# Shaping a nanobody against a Clostridium Imm33 domain protein

A proline, its side chain closed into a ring, sits in a loop between a short helical stretch and a set of strands on the target, an immunity protein Imm33 domain-containing protein from Clostridium sp. The binder is a nanobody of 112 residues, with three binding loops, CDR1 to CDR3, on a supporting framework. All structures and binding outcomes here are computed rather than measured.

Target sequence: MKKLKLKGEDIKPLLEWDGPSGCIATDKITVEGFKIGYMYREKPNPKYPDSGWRFFQGEESDEYIKDVKNSGIYDLNTICNYDPSIIPLLKSPYGVCYYRDKMGTFRGEKLK

Starting nanobody: EVQLVESGGGLVQAGGSLRLSCVASGITLEDSAMAWYRQPPGNERDWVATIFEDTIEYADSVKGRFTVSRDNAKNTLYLQMNSLEPEDTATYYCWDAFNQIWGQGTLVTVSS

The two are predicted to dock like this:
Amino acid sequence: MKKLKLKGEDIKPLLEWDGPSGCIATDKITVEGFKIGYMYREKPNPKYPDSGWRFFQGEESDEYIKDVKNSGIYDLNTICNYDPSIIPLLKSPYGVCYYRDKMGTFRGEKLK
Amino acid sequence: EVQLVESGGGLVQAGGSLRLSCVASGITLEDSAMAWYRQPPGNERDWVATIFEDTIEYADSVKGRFTVSRDNAKNTLYLQMNSLEPEDTATYYCWDAFNQIWGQGTLVTVSS
């Protein structure tokens, strides 16, 4: 069982969100407590209440990401509690990604 | 340096129309994810619409009344607002999501 950095009692209502709010984040964020360094939005999986958002620390290897045990499914508000800086970006359309520049500011581009 | 400058706000009677403009410099609007937000007096900024490539999304409160368009030759984003209601009264902002740049805003006042 994963030992999350934030407990349910620590989660504040930071986000107002209409519609599917599920997302995926790697354990680098929720277990190890790193800030989000890469995030992208893809078309939601229609089988789930999926927002389409996927969150990464940014230095995960391909093998790390491919192992589903290194990620979890969360509500968007939960991930906003780990890193509130993502909140203004969440209404971005499908097909975008964001990464932090060397100043720590998110910069966006088209998801390849 | 990226700059966004909104214009076209003013006083209008309920049922009327306005077209807002957002002129960009330092970026190519076509290559970014752009949005309109509005801030009613004494309230938080609310998402209005987003445009990225050929995809436009609208907040439910403005669907069918507001239309976003882009003139790539003039590097200008537009918000056509029809059937205006007093609750549309707000300062309207243009936002470049990829560069996280806000405009200065333009005030729209809708009187009954």

Numbering runs sequentially along each chain and follows no antibody scheme. Each design is made from, and compared with, the best so far, called the working design.

## Design 1: threonine 55 to serine

Problem: Does this CDR2 substitution push predicted affinity up or down?

Solution: Neither direction, it seems. Binder Thr55 has no consistent contact with the target, and serine only grazes target Pro93, so the missing methyl group probably matters little. Threonine stays.

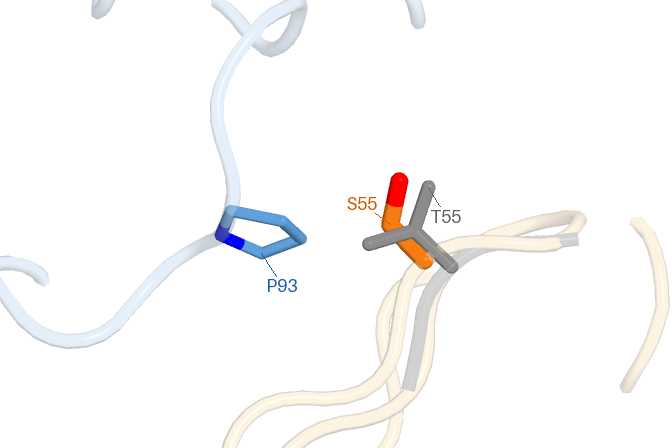
Threonine 55 to serine beside target Pro93, with the old side chain gray, the new one orange and target residues blue. Here and below, any dashes link polar atoms that lie close in one sampled model; the description keeps to bonds found in a majority of the models.

## Design 2: alanine 33 to valine

Problem: In predicted binding, is this CDR1 variant an improvement or a regression?

Solution: An improvement. Binder Ala33 just brushes target Pro93, whereas valine lightly reaches target Ser92, Pro93, Val96 and Tyr98. Binder Ala97 also settles against target Tyr98. A small branched side chain may fill spare room on this largely nonpolar patch. Valine enters the working design.

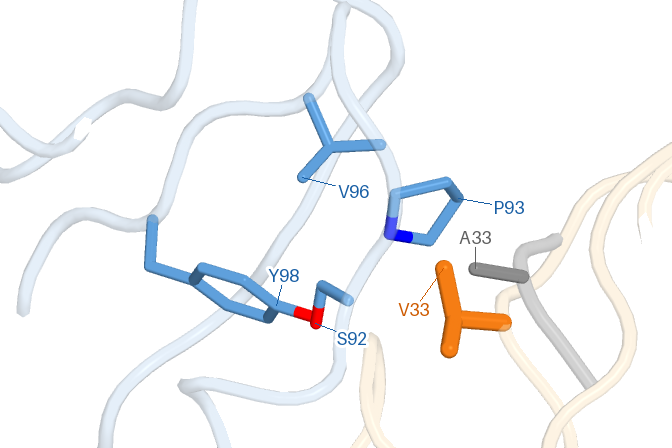
Alanine 33 to valine, with target Ser92, Pro93, Val96 and Tyr98.

## Design 3: tryptophan 95 to isoleucine, phenylalanine 98 to asparagine

Problem: How would you characterise this pair's impact on the modelled bound state?

Solution: It is greatly destabilised. In CDR3, Trp95 rests on target Pro88 and Leu89. Binder Phe98 lies against target Val96, Tyr98, Gly108 and Glu109, with a backbone-to-backbone hydrogen bond to Gly108. The variant cannot be placed reliably and is dropped. Lost aromatic surface is a plausible cause, at either position.

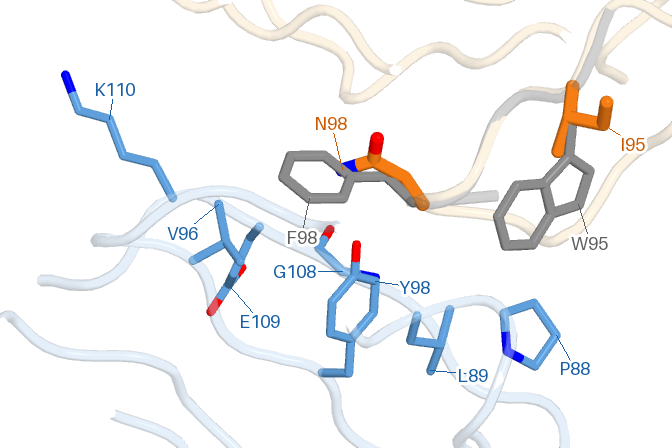
Tryptophan 95 to isoleucine and phenylalanine 98 to asparagine, overlaid on the earlier pose near target Leu89, Val96 and Gly108.

## Design 4: threonine 50 to leucine, phenylalanine 52 to aspartate

Problem: Would you expect these CDR2 substitutions to raise or lower computed affinity?

Solution: Lower it, by a lot. Binder Thr50 only skims target Lys91, but binder Phe52 covers target Pro93, Val96 and Lys110. No dependable pose emerges for the variant. Aspartate could attract lysine, yet its charge probably suits proline and valine poorly. Leucine's share is unknown, and neither substitution is kept.

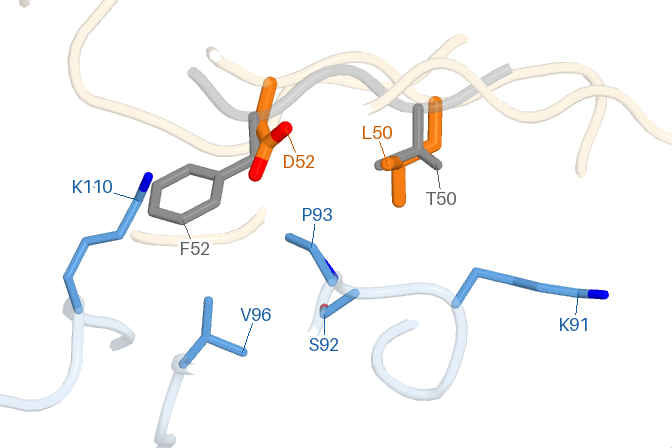
Threonine 50 to leucine and phenylalanine 52 to aspartate, with target Lys91, Pro93, Val96 and Lys110.

## Design 5: threonine 55 to aspartate, phenylalanine 98 to leucine

Problem: Does predicted binding improve or regress with this pair?

Solution: It regresses sharply, and the working design stands. The variant's placement is uncertain. Binder Thr55 merely brushes target Pro93, so suspicion falls more on binder position 98, where leucine lacks a flat ring to lay across the target's strands. The added charge may also contribute.

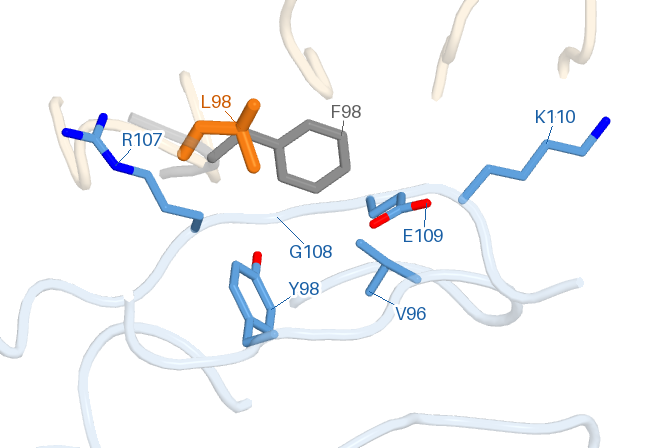
Phenylalanine 98 to leucine, with target Val96, Tyr98, Gly108 and Glu109.

## Design 6: tryptophan 95 to tyrosine, phenylalanine 98 to tyrosine

Problem: What do these aromatic exchanges do to the modelled bound state?

Solution: They destabilise it severely and are discarded. No trustworthy pose shows what replaces the packing around target Leu89 and Val96. Aromatic character alone appears insufficient: the smaller ring at binder position 95, the added hydroxyl at 98, or both may fit badly.

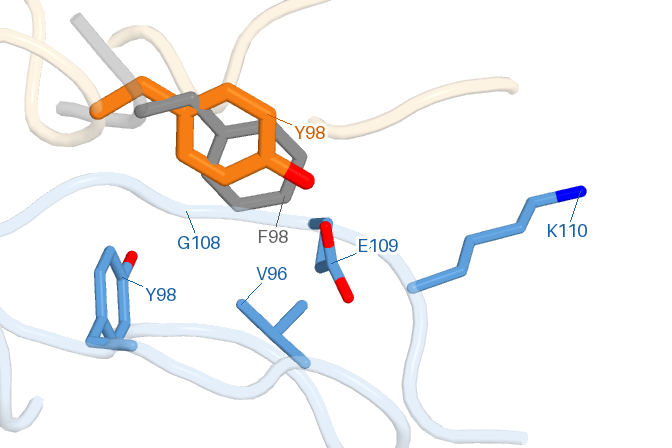
Phenylalanine 98 to tyrosine, with target Val96, Tyr98, Gly108 and Glu109.

## Design 7: asparagine 99 to arginine

Problem: In your opinion, does this CDR3 substitution move predicted affinity up or down?

Solution: Apparently neither. Both residues hydrogen-bond to target Arg107 through their own backbone, which may explain why the side chain makes little difference. Binder Ala97 loses its packing against target Tyr98 without an evident net cost. The working design is unchanged.

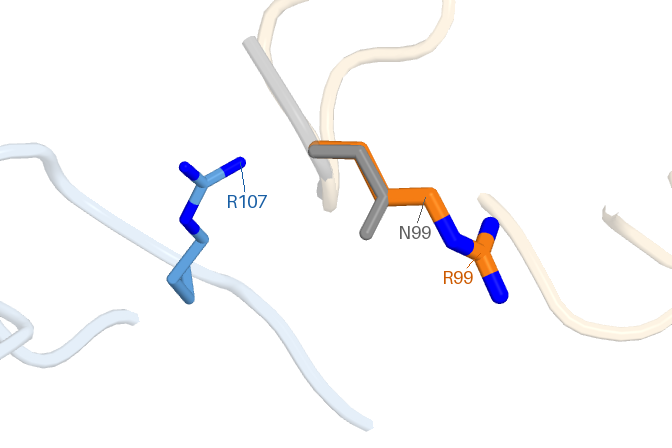
Asparagine 99 to arginine, with target Arg107.

## Design 8: valine 33 to leucine, phenylalanine 98 to tryptophan

Problem: Is this variant an improvement or a regression in computed binding?

Solution: A regression, so it is set aside. Binder Leu33 presses more firmly than valine on target Ser92 and Pro93, and binder Asn99 gains a hydrogen bond to target Arg107. Binder Trp98 preserves phenylalanine's contacts except that with target Tyr98. That loss might matter, but the contacts do not clearly explain the result.

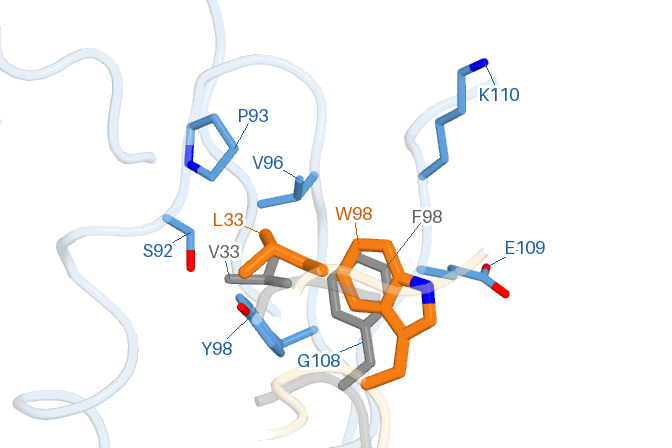
Valine 33 to leucine and phenylalanine 98 to tryptophan, with target Ser92, Pro93, Val96 and Tyr98.

## Design 9: alanine 97 to phenylalanine

Problem: How does this CDR3 substitution affect the modelled bound state?

Solution: The bound state is stabilised. Alanine meets target Tyr98, while the ring instead lies against target Leu89, Lys91 and Ser92, probably burying more nonpolar surface, including lysine's hydrocarbon stem.

Neighbours adjust too. Binder Gln100 leaves target Thr105 to pack against target Leu89 and hydrogen-bond to the backbone of target Phe106. Binder Trp95 loses target Leu89, and binder Asp60 no longer sits near the like charge of target Asp18. Phe97 is carried forward.

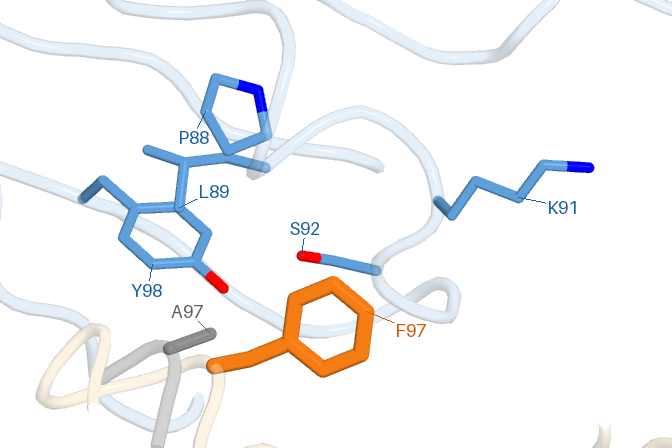
Alanine 97 to phenylalanine, with target Leu89, Lys91, Ser92 and Tyr98.

## Design 10: glutamate 30 to aspartate, glutamine 100 to glycine

Problem: Does this pair send predicted affinity up or down?

Solution: Far down. Either acid at binder position 30 only grazes target Lys110. Glycine, however, gives up glutamine's packing against target Leu89 and its hydrogen bond to target Phe106, making it the likelier cause. Neither substitution is retained.

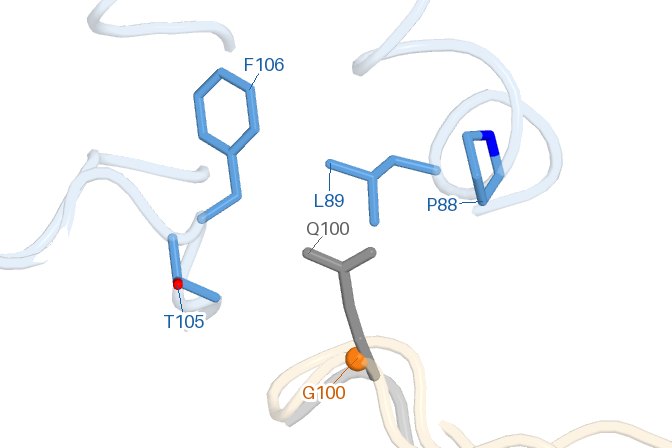
Glutamine 100 to glycine, with target Leu89 and Phe106.

## Design 11: phenylalanine 52 to leucine, glutamate 53 to tyrosine

Problem: For predicted binding, is this CDR2 variant a step forward or back?

Solution: A long step back, and it is dropped. In the working design, Phe52 spans target Pro93, Val96 and Lys110, while binder Glu53 packs against that lysine and forms a salt bridge with it. The variant has no convincing pose. Removing both ring and charge plausibly undoes this arrangement.

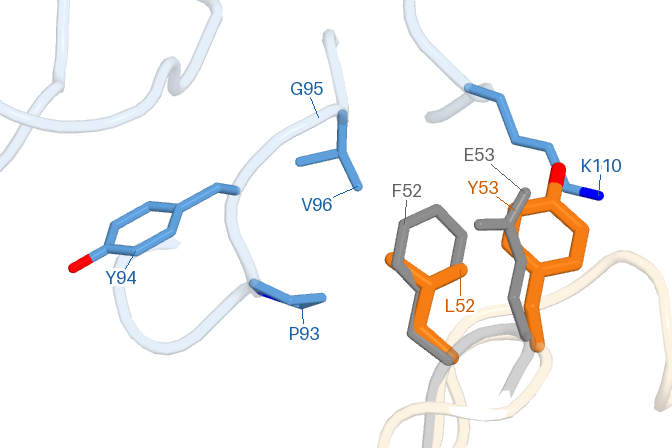
Phenylalanine 52 to leucine and glutamate 53 to tyrosine, overlaid on the earlier pose near target Pro93, Val96 and Lys110.

## Design 12: aspartate 31 to threonine, phenylalanine 97 to arginine

Problem: What happens to the modelled bound state with these substitutions?

Solution: It is strongly destabilised, leaving the new contacts uncertain. Binder Asp31 has only a glancing contact with target Lys110. Arginine replaces a well-packed ring and would bring positive charge near target Lys91, which seems the greater liability. The working design stands.

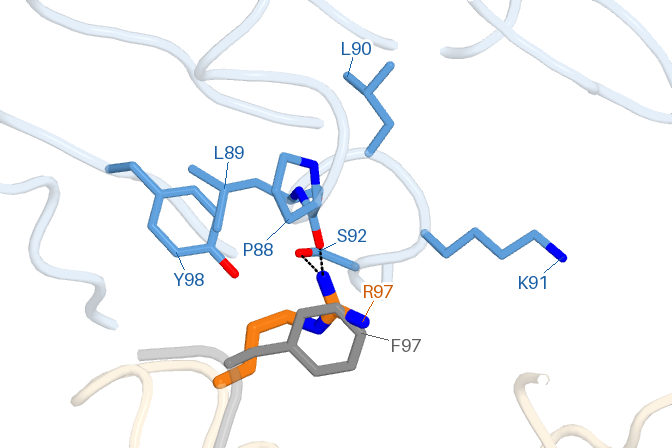
Phenylalanine 97 to arginine, with target Leu89, Lys91 and Ser92.

## Design 13: threonine 50 to isoleucine, asparagine 99 to glycine

Problem: Which way does this pair push computed affinity?

Solution: Up. Binder Thr50 at this stage just skims target Pro93, whereas isoleucine packs against target Lys91. Binder Gly99 keeps the backbone hydrogen bond to target Arg107. Added nonpolar contact, a more accommodating backbone, or both could be responsible. Both substitutions join the working design.

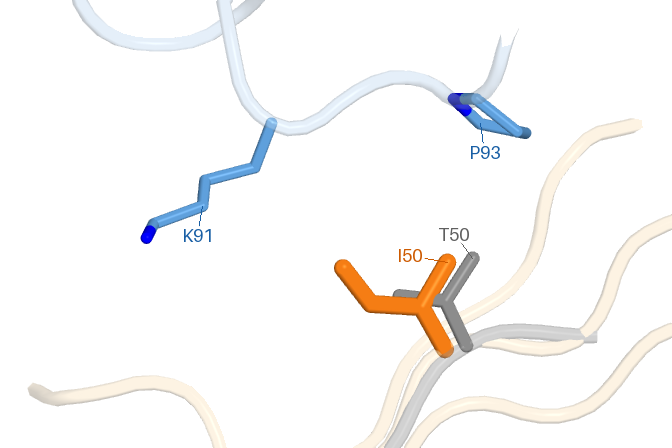
Threonine 50 to isoleucine, with target Lys91 and Pro93.

## Design 14: valine 33 to tryptophan, glutamine 100 to valine

Problem: Is this variant a predicted improvement or regression in binding?

Solution: A regression. Binder Trp33 extends beyond valine's contact with target Pro93 to Gly95 and Val96. Binder Val100 meets target Leu89, Tyr98 and Phe106 but lacks glutamine's hydrogen bond. Binder Phe97 gains packing with target Pro93 and a backbone hydrogen bond to target Tyr98.

However, binder Ile50 loses target Lys91, and binder Phe52 loses target Val96 and Lys110. The new contacts may come at CDR2's expense. Neither substitution is kept.

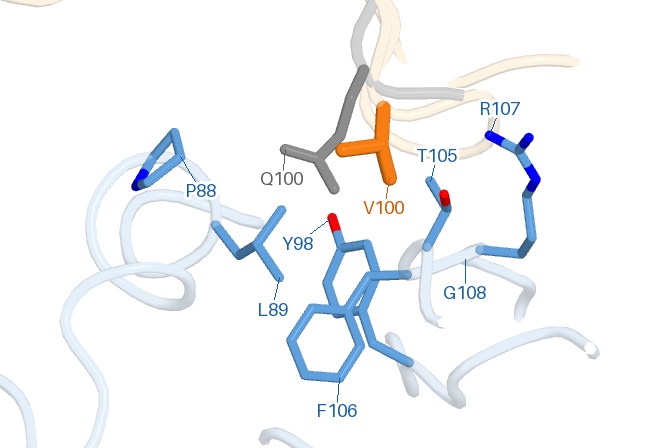
Glutamine 100 to valine, with target Leu89, Tyr98 and Phe106.

## Design 15: glutamine 100 to lysine

Problem: How would you describe this substitution's effect on the modelled bound state?

Solution: It is heavily destabilised, with no reliable pose. Glutamine's neutral amide hydrogen-bonds to the backbone of target Phe106, next to target Leu89. A longer, charged side chain probably fits that setting poorly. Glutamine stays.

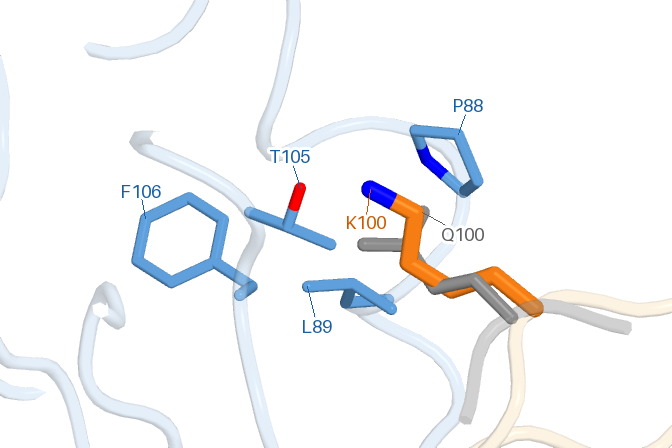
Glutamine 100 to lysine, with target Leu89 and Phe106.

## Design 16: serine 32 to arginine, valine 33 to alanine

Problem: Do these CDR1 substitutions take predicted affinity up or down?

Solution: Up, and both are adopted. Neither residue at binder position 32 makes lasting contact with the target, and alanine packs against target Pro93 as valine does. Binder Ile50 gains that proline too, while binder Phe97 loses target Leu89 and binder Phe98 loses a contact with target Lys110. These shifts offer no clear explanation, though valine's earlier advantage may depend on its neighbours.

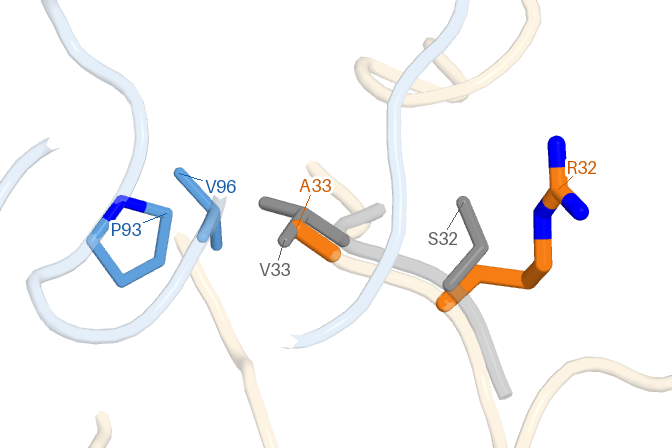
Serine 32 to arginine and valine 33 to alanine, with target Pro93 and Val96.

## Design 17: phenylalanine 98 to valine, glycine 99 to tryptophan

Problem: Does this CDR3 variant improve on the working design's predicted binding or fall behind?

Solution: It falls far behind and is discarded. Its position on the target is unresolved. Valine probably cannot match the ring's reach across target Val96, Tyr98, Gly108 and Glu109, and tryptophan may disturb the backbone that bonds to target Arg107.

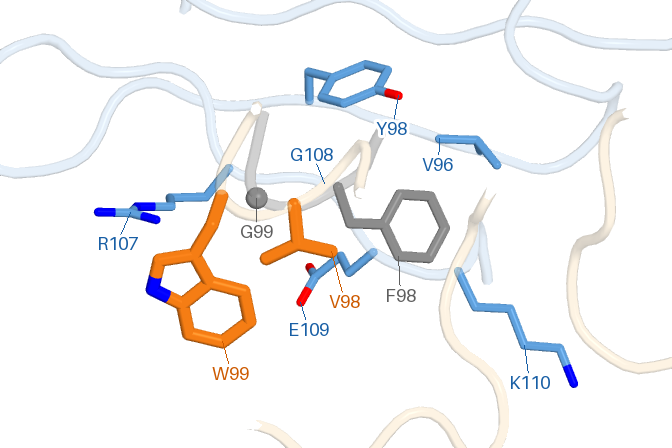
Phenylalanine 98 to valine and glycine 99 to tryptophan, with target Val96, Tyr98, Arg107 and Gly108.

## The resulting nanobody

Design 16 is the best overall, with far better predicted binding than the start. It carries serine 32 to arginine, threonine 50 to isoleucine, alanine 97 to phenylalanine and asparagine 99 to glycine, and its interface is modelled with confidence.

Final sequence: EVQLVESGGGLVQAGGSLRLSCVASGITLEDRAMAWYRQPPGNERDWVAIIFEDTIEYADSVKGRFTVSRDNAKNTLYLQMNSLEPEDTATYYCWDFFGQIWGQGTLVTVSS

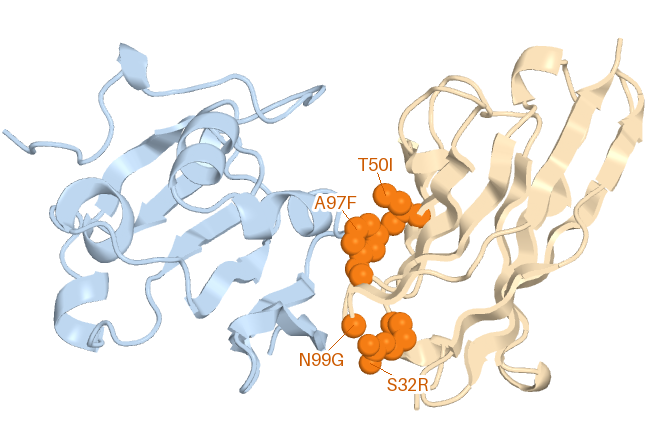
The whole final complex, with the target pale blue, the binder pale orange and side chains that differ from the start as orange spheres.

## What this target wants from a binder

The predictions favor nonpolar packing around the target's Lys91 to Pro93 loop, supplied by binder Ile50, Phe52, Phe97 and framework Trp47, with a small alanine or valine at position 33. On the target's strands, they favor binder Phe98 across Val96, Tyr98, Gly108 and Glu109. The preferred polar partners are binder Glu53 for target Lys110 and binder Gln100 for the backbone of target Phe106. Binder position 99 bonds through its backbone and accommodates asparagine, arginine or glycine.

The predictions disfavor replacing binder Phe98, even with another aromatic, putting charge at 52, 97 or 100, removing the amide at 100, or adding bulk beyond valine at 33. Most of these cautions come from paired substitutions and remain inferences; among the final residues, Phe97 and Gln100 have the most direct support.